# Mutating an antibody Fv against a Planctomycetota glutaredoxin domain-containing protein

The target is a glutaredoxin domain-containing protein from Planctomycetota: MNPTGELLVFTQETCPKCDEAKKKLKAAGMEYKEIRVDTIEGRAEFALHISSINTTPAFYYNGAEYRKVEDVLKQRGK

The starting Fv, numbered sequentially along each chain: VH: QVQLVQSGAEVKKPGSSVKVSCKASGGIFSLLAVSWVRQAPGQGLEWMGGIFPINGKTNYAQKFQGRVTITADESSAYMELSSLRSEDTAVYYCATEDPEYNSPAFGYWGQGTLVTVSS VL: DIQMTQSPSTLSASVGDRVTITCRASQNYGTALAWYQQKPGKAPNLLIYKASNLATGVPSRFSGSGSGTEFTLTISSLQPDDLATYYCQQGLFIFTFGQGTKVEVK

Modelled complex:
């Protein structure tokens, strides 16, 4: 299970949008755990947390899934 | 490793439904996404949809959305195709990831199930 | 949905020839691209995963390359056992196969 306050970022190996999202998170000083969905373990972890999103990047933070890094950043500190 | 055994061939009338089963043995089935792929006579492979058995999350090809339902239990996946037409005559395969490759590629395949739709 | 265009549809080659099959994606979906071999009456077999990695037991004459939108399967020296239909496939959550390339003996 994901601890409260840990951001999961679901990515794949070649993903410009994933790279851009990680850059924005770093610039905002927001720590995260990257999970590669092009691996078996990462795909299983994705399925456990993400129910409605079928793209990368995808984000799981404080019990909710997000499509956009900007929406995650709005939740910081909650 | 993982072995996939599918249910037997079926002959169906237009307008009816078919449900094909895919029983897995070996490996950790609940962690492996399962896909359904069909192949009409003389034609190519066509992905229909798939499921993550751990939580039942499904994805469908746009072409089959609304006609296909994929489900799973502890050791099996099921594909139901409704409103059958003669164009649905095909061999239907289930396929899974292979943990050895640590990738979404389909490393294990069932033997195929021929579904014939005729009046 | 991902769109995949595979070429050629049919390829005639002699034993010993270098064979190249190309697969083009409608946009960059990453490197989760696989190649499969299928013989008549049989299920497909995985040849290549993640664009360039050989599956277990696949002869080294097979290789995959490419990234972005264009991917290639190469057979460096065609053998009789390689006469089959080949499919590319891309996807992580939603998958699409190319239409296939039938390799025949000239």
């Amino acid at each position: 299970m994901n601890p409260t306050g840990e951001l999961l970022v679901f990515t794949q190996e070649t993903c410009p949008k994933c790279d851009e999202a990680k850059k924005k998170l770093k610039a905002a000083g927001m720590e995260y755990k990257e999970i590669r969905v092009d691996t078996i373990e990462g795909r299983a972890e994705f399925a456990l947390h993400i129910s409605s999103i079928n793209t990368t990047p995808a984000f799981y933070y404080n019990g909710a899934e997000y499509r956009k890094v900007e929406d995650v950043l709005k939740q910081r500190g909650k | 490793q993982v072995q996939l055994v599918q249910s037997g061939a079926e002959v169906k009338k237009p307008g009816s439904s078919v449900k094909v089963s895919c029983k897995a043995s070996g490996g950790i089935f609940s962690l492996l996404a399962v896909s359904w792929v069909r192949q009409a006579p003389g034609q190519g492979l066509e992905w229909m949809g798939g499921i993550f058995p751990i939580n039942g999350k499904t994805n469908y090809a746009q072409k089959f959305q609304g006609r296909v339902t994929i489900t799973a239990d502890e050791s099996s996946a099921y594909m139901e195709l409704s409103s059958l037409r003669s164009e649905d005559t095909a061999v239907y395969y289930c396929a899974t990831e292979d943990p050895e490759y640590n990738s979404p590629a389909f490393g294990y395949w069932g033997q195929g199930t021929l579904v014939t739709v005729s009046s | 949905d991902i769109q995949m265009t595979q070429s050629p549809s049919t390829l005639s080659a002699s034993v010993g020839d270098r064979v190249t099959i190309t697969c083009r994606a409608s946009q960059n979906y990453g490197t989760a691209l696989a190649w499969y071999q299928q013989k008549p009456g049989k299920a497909p077999n995985l040849l290549i995963y993640k664009a360039s990695n050989l599956a277990t037991g696949v002869p080294s004459r097979f290789s995959g390359s490419g990234s972005g939108t264009e991917f290639t399967l190469t057979i460096s020296s065609l053998q009789p056992d390689d006469l089959a239909t080949y499919y590319c496939q891309q996807g992580l959550f939603i998958f699409t196969f190319g239409q296939g390339t039938k390799v025949e003996v000239k």

All structures and binding effects here are model predictions, and experiments might show something different.

## VH N59Q, VL N28I and VL L92T

Predicted binding is essentially unchanged, so the starting design remains the reference. In CDR-H2, VH N59 hydrogen-bonds to target N54, which the longer glutamine only grazes. VL I28 in CDR-L1 just reaches target T14. In CDR-L3, VL L92T trades packing on target Q12 and D38 for a hydrogen bond to Q12 and packing on V37. Gains and losses may simply cancel.

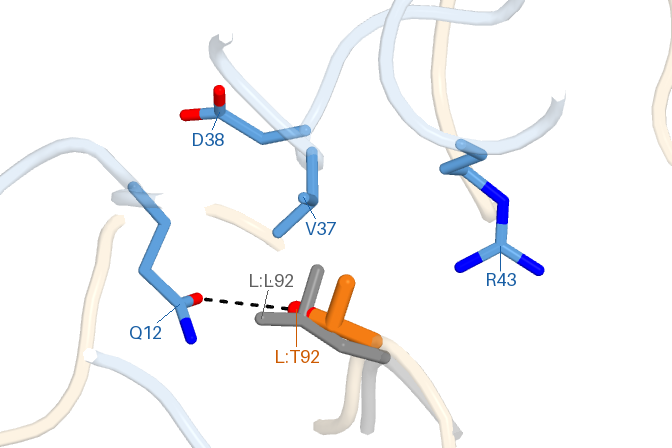
VL L92T beside target Q12, V37, D38 and R43, with the old side chain gray, the new one orange and target residues blue. Dashes in these pictures mark polar contacts in a single prediction; the description keeps to bonds found in a majority of the models.

## VH N55Y, VL T31E and VL L92A

This design is less likely to bind, by the model, and is set aside. In the reference, VH N55 in CDR-H2 hydrogen-bonds to the backbone of target A47, and VL T31 in CDR-L1 brushes target E13 and T14. Tyrosine could crowd the helix, glutamate could repel E13, and alanine removes most of the VL L92 side chain. No reliable pose emerges, so these remain guesses.

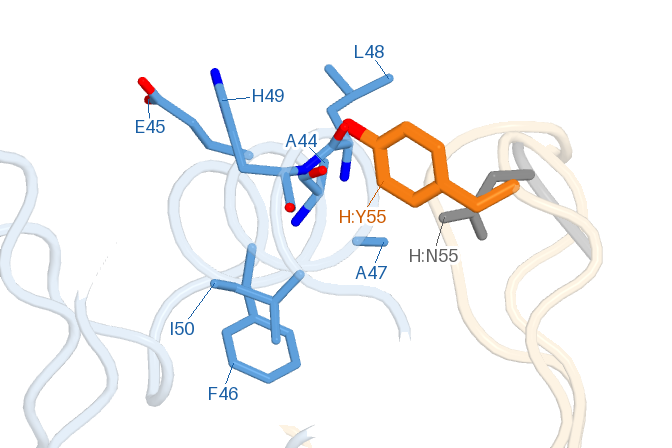
VH N55Y, laid onto the earlier design's pose, beside target A44 through I50.

## VL K50G

This single CDR-L2 mutation is predicted to stabilize the complex and gives a new reference. The lysine donates a hydrogen bond to the backbone of target D38, while glycine makes no lasting contact, so the contacts do not explain the gain. Perhaps, in this pose, the bond does not repay the cost of confining a flexible, charged side chain.

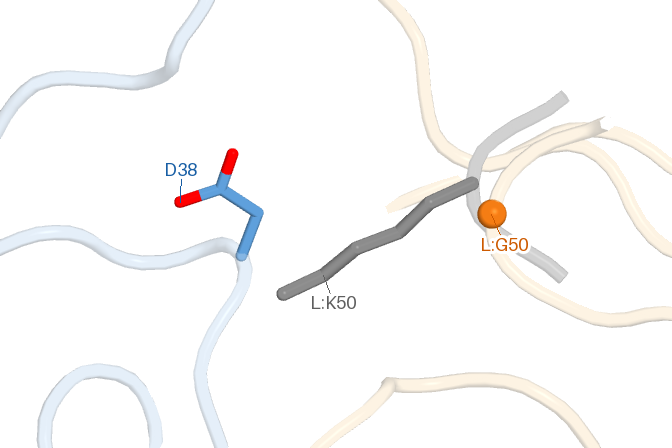
VL K50G beside target D38.

## VH N102T

The predicted effect is negative, and the asparagine stays. From CDR-H3, VH N102 packs on target T39 and hydrogen-bonds to the backbone of I40. Threonine only skims this stretch, and VL L92 also loses its packing on target V37. In this arrangement, the shorter, branched side chain probably cannot reach the backbone as the amide does.

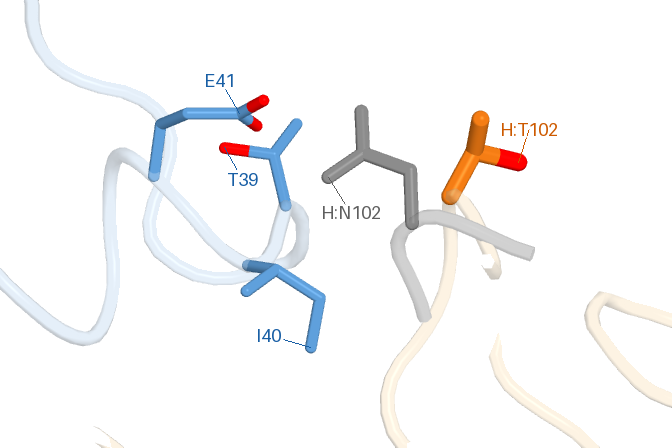
VH N102T beside target T39, I40 and E41.

## VL T31N and VL F93Q

Predicted binding is improved, and both mutations enter the reference. VL F93 in CDR-L3 packs on target V37, F46 and N54. Glutamine keeps F46, adds A47 and hydrogen-bonds to the backbone of I50, while VL N31 makes only a glancing contact with target Q12.

The pose also shifts. VH A33 and F52 now pack on target I40, and VH F52 adds A44, although CDR-H2 gives up hydrogen bonds to target A47 and N54. Better nonpolar packing on the helix may outweigh those bonds, but neither mutation can be credited alone.

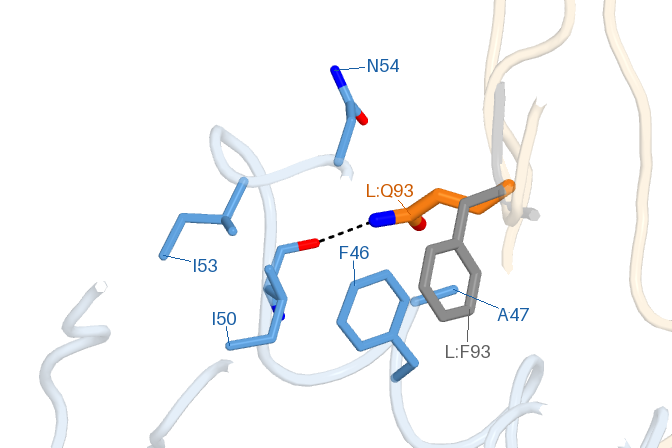
VL F93Q beside target F46, A47, I50, I53 and N54, with the old binder laid onto the new pose.

## VH S103Y and VL L92T

The pair is predicted to destabilize the complex severely and is dropped. VH S103 in CDR-H3 shares a main-chain hydrogen bond with target D38, and VL L92 now packs on target V37, F46 and T55. The mutant cannot be placed reliably. A bulky ring where the backbones meet is a plausible culprit, though VL L92T, tolerated in the first design, may cost more in the shifted pose.

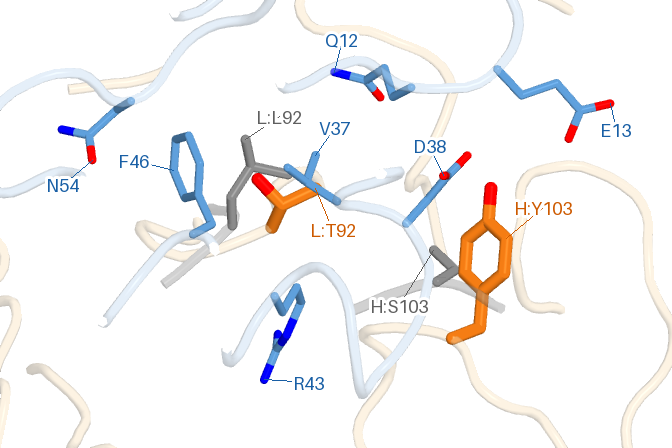
VL L92T and VH S103Y beside target Q12, E13, V37, D38, R43, F46 and N54.

## VL G30R, VL A32T and VL L92M

This design is expected to be a weaker binder, so the reference stands. In CDR-L1, arginine at VL 30 loses the glycine's faint contact with target Q12, and VL T32 stays as marginal as the alanine. Flexible VL M92 keeps the leucine's partners and adds target N54 and T56. Hydrogen bonds also appear from VL Q27 to target R67 and from VL N31 to Q12. The broader contacts leave the decline unexplained.

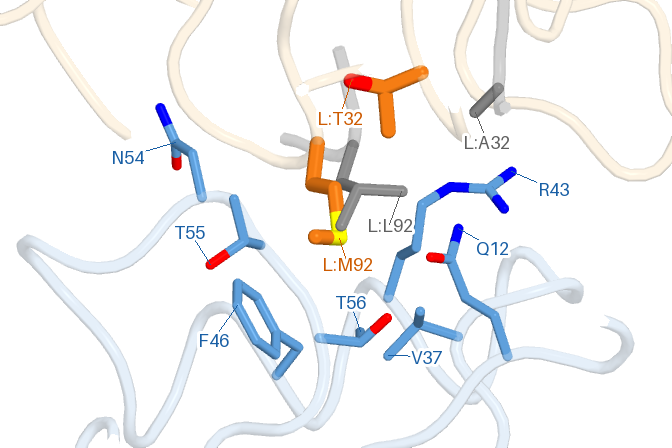
VL L92M and VL A32T beside target Q12, V37, R43, F46, N54, T55 and T56.

## VH F52I and VH E97D

Predicted binding is sharply reduced, and neither mutation is kept. The ring of VH F52 in CDR-H2 lies across target I40, R43, A44 and A47, whereas isoleucine reaches only A47. In CDR-H3, the shorter VH D97 preserves the salt bridge to target R43 but loses the glutamate's packing on I40. The pose shifts, and VH A33 leaves I40 too. Uncovering this largely nonpolar helix face is the likely cost.

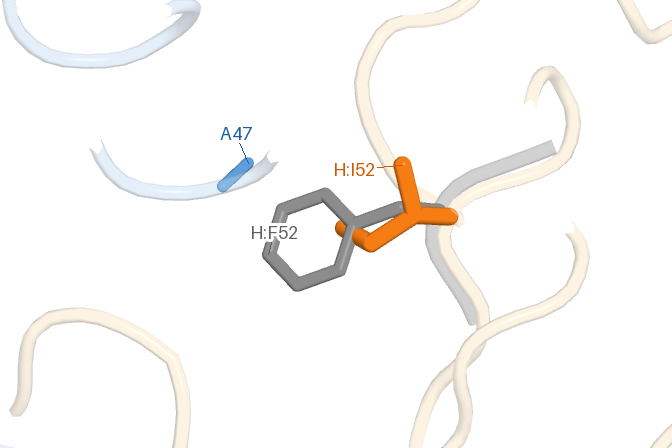
VH F52I beside target A47, with the old binder laid onto the new pose.

## VH N102T, VL G30N and VL A55Q

The predicted effect is positive, and this becomes the reference. Where glycine hardly meets the target, VL N30 hydrogen-bonds to target Q12 and T56 and packs on Q12 and C15. A small amide suits these polar loops and may drive the gain, though it is not tested alone. VL Q55 in CDR-L2 stays out of contact, and VL Q93 loses its bond to target I50.

VH N102T, unfavorable earlier, may now cost little because the asparagine has already lost its bond to target I40.

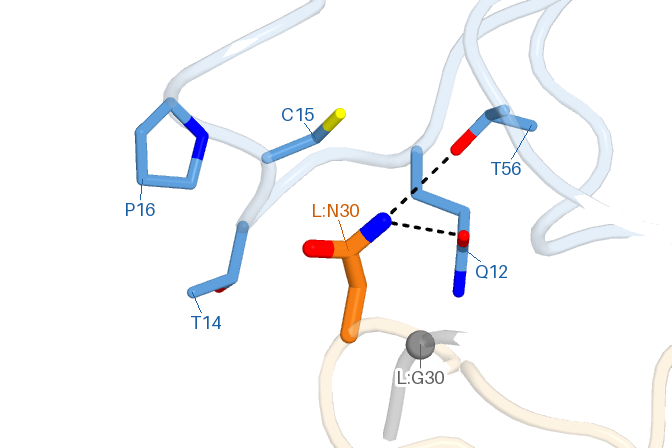
VL G30N beside target Q12, T14, C15, P16 and T56.

## VH F52W and VH P99I

By the model, this design is far less likely to bind, and it is discarded. Tryptophan retains target R43, A44 and A47 but loses I40, as does VH A33. In CDR-H3, VH I99 packs on I40, which the proline only brushes, yet this does not compensate. The larger ring may fit the helix poorly, or removing proline may loosen the loop.

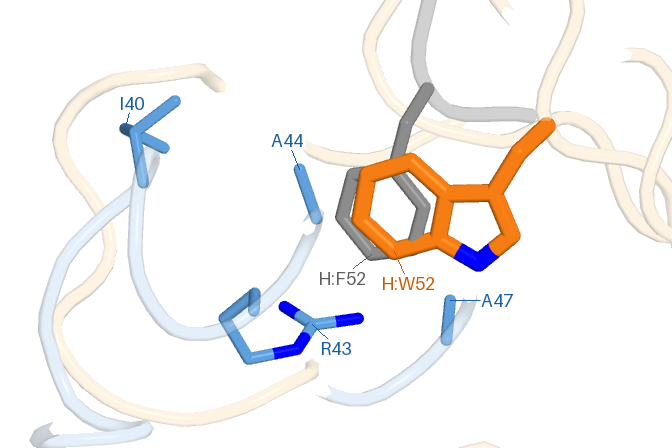
VH F52W beside target I40, R43, A44 and A47.

## VL N30K and VL L92I

Predicted binding is reduced, leaving the reference in place. Lysine still packs on target Q12 and C15 and bonds to the backbone of T56, but lacks the asparagine's hydrogen bond to Q12. Isoleucine, which branches closer to the backbone than leucine, keeps target T55 and loses Q12 and V37. Both mutations loosen the hold on Q12, which may explain the result.

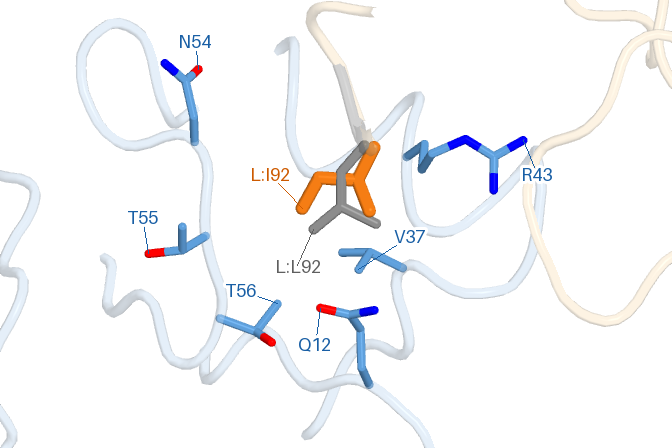
VL L92I beside target Q12, V37, R43, N54, T55 and T56.

## VH F52Y, VL L33F and VL G50K

This combination is expected to be a stronger binder and takes over as the reference. Tyrosine preserves the phenylalanine's packing on target I40, R43, A44 and A47, and VL F33 in CDR-L1 makes no direct contact. The restored VL K50 now forms a salt bridge with target E13, so an acidic partner may be what makes lysine useful this time. VH T102 and S103 also engage target D38, while VL N30 loses its bond to T56. The mutations' separate contributions are unknown.

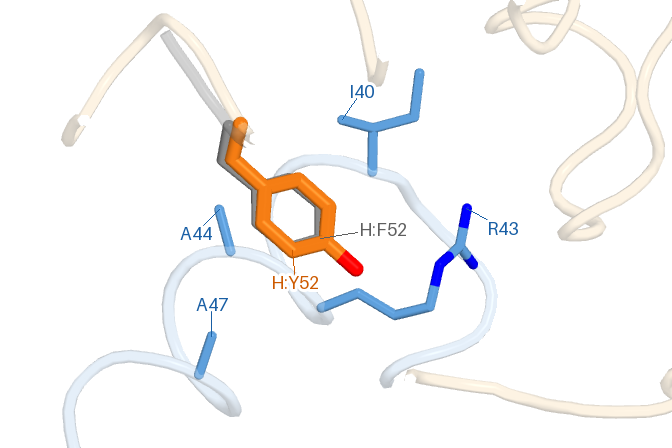
VH F52Y beside target I40, R43, A44 and A47.

## VH Y52R

Arginine here is predicted to destabilize the complex, so tyrosine stays. The new side chain packs on target R43 and A44 but loses I40 and A47, and its positive charge sits close to that of R43. VH L31 and L32 move onto I40 as VH A33 leaves it. Repulsion and the loss of the ring probably both contribute.

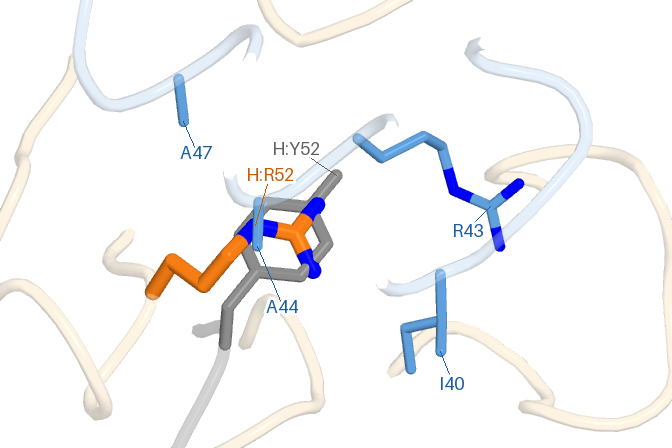
VH Y52R beside target I40, R43, A44 and A47.

## VH Y52I and VL L92R

The predicted effect is strongly negative, and the reference holds. No dependable pose is found, so any explanation rests on the old contacts. Isoleucine again removes the ring that covers the target helix. VL L92 packs on target Q12, V37 and R43, so arginine there would probably bring like charges together.

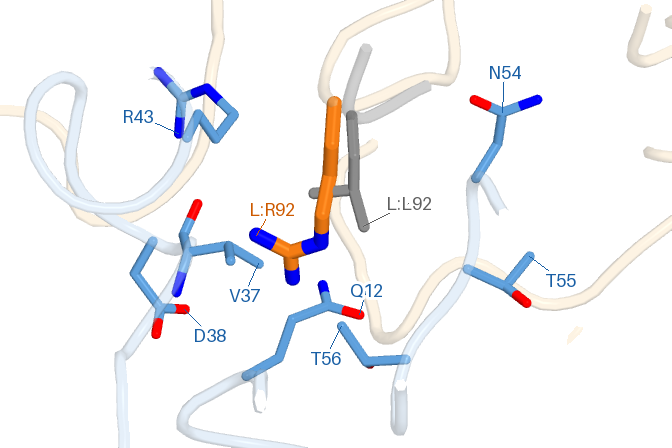
VL L92R, laid onto the earlier design's pose, beside target Q12, V37, D38, R43, N54, T55 and T56.

## VH Y101L

This design is expected to be a much weaker binder and is not kept. VH Y101 in CDR-H3 has no persistent target contact, and leucine only grazes target D38 and R43. Yet VH A33, Y52 and E97 all lose their packing on target I40. The tyrosine may therefore act indirectly, supporting the loop shape that presents these residues to the helix.

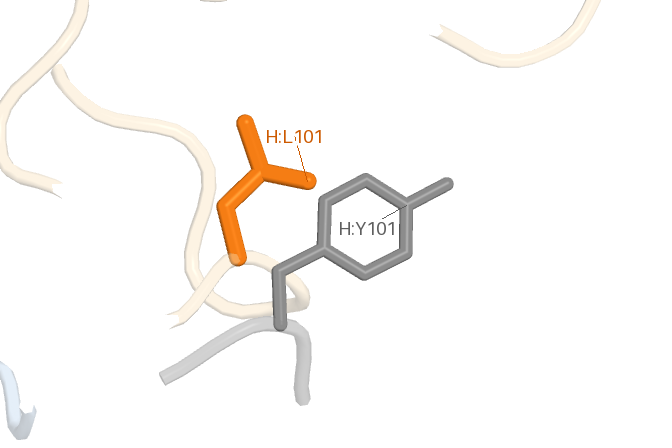
VH Y101L, with no target residue close enough to be drawn.

## VH E100D and VH Y101L

Predicted binding is again greatly reduced, and the reference is retained. Neither acidic residue at VH 100 in CDR-H3 engages the target, and VH L101 only brushes target R43. VH A33 and Y52 once more come off target I40. Shortening the acid evidently does not rescue the loss of the tyrosine.

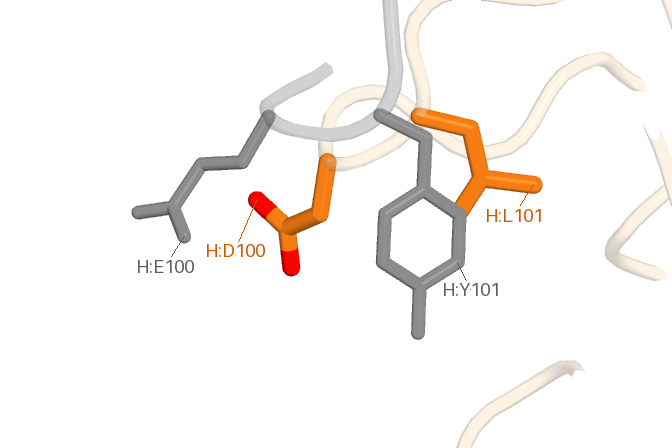
VH Y101L and VH E100D, with no target residue close enough to be drawn.

## The final design

The best design is the reference set by VH F52Y, VL L33F and VL G50K. It also carries VH N102T and VL G30N, T31N, A55Q and F93Q, and VL 50 is back to its original lysine. It is expected to be a much stronger binder than the start, and the model is confident of its interface.

Its sequence is: VH: QVQLVQSGAEVKKPGSSVKVSCKASGGIFSLLAVSWVRQAPGQGLEWMGGIYPINGKTNYAQKFQGRVTITADESSAYMELSSLRSEDTAVYYCATEDPEYTSPAFGYWGQGTLVTVSS VL: DIQMTQSPSTLSASVGDRVTITCRASQNYNNAFAWYQQKPGKAPNLLIYKASNLQTGVPSRFSGSGSGTEFTLTISSLQPDDLATYYCQQGLQIFTFGQGTKVEVK

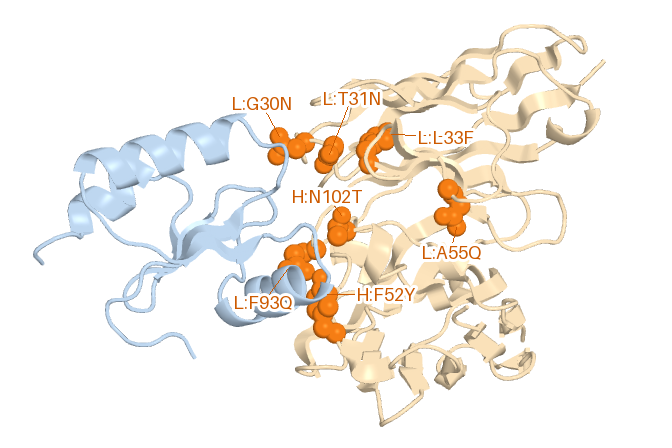
The whole final complex, with the target pale blue, the binder pale orange and side chains that differ from the start as orange spheres.

## What this target wants

The predictions favor covering the target's helix face at I40, R43, A44 and A47 with tyrosine or phenylalanine at VH 52. Small VH A33 packs on I40, and VH E97 both packs there and pairs with R43. VH Y101 appears to support this arrangement without contacting the target. Further along the helix, VH N55 bonds to the backbone of A44, VH K57 packs on A47 and L48, and VL Q93 packs on F46 and bonds to the backbone of R43.

On the target's loops, the predictions favor a small amide at VL 30 for Q12, leucine at VL 92 against Q12 and V37, and lysine at VL 50 when it can reach E13. A small residue at VH 103 seems to suit the main-chain bond to D38.

They argue against positive charge near target R43 and against leucine at VH 101. Designs with isoleucine or tryptophan at VH 52, or tyrosine at VH 103, are also predicted to bind much more weakly, though these are tried only alongside other mutations. Extra contacts elsewhere do not appear to make up for disturbing the packing around target I40.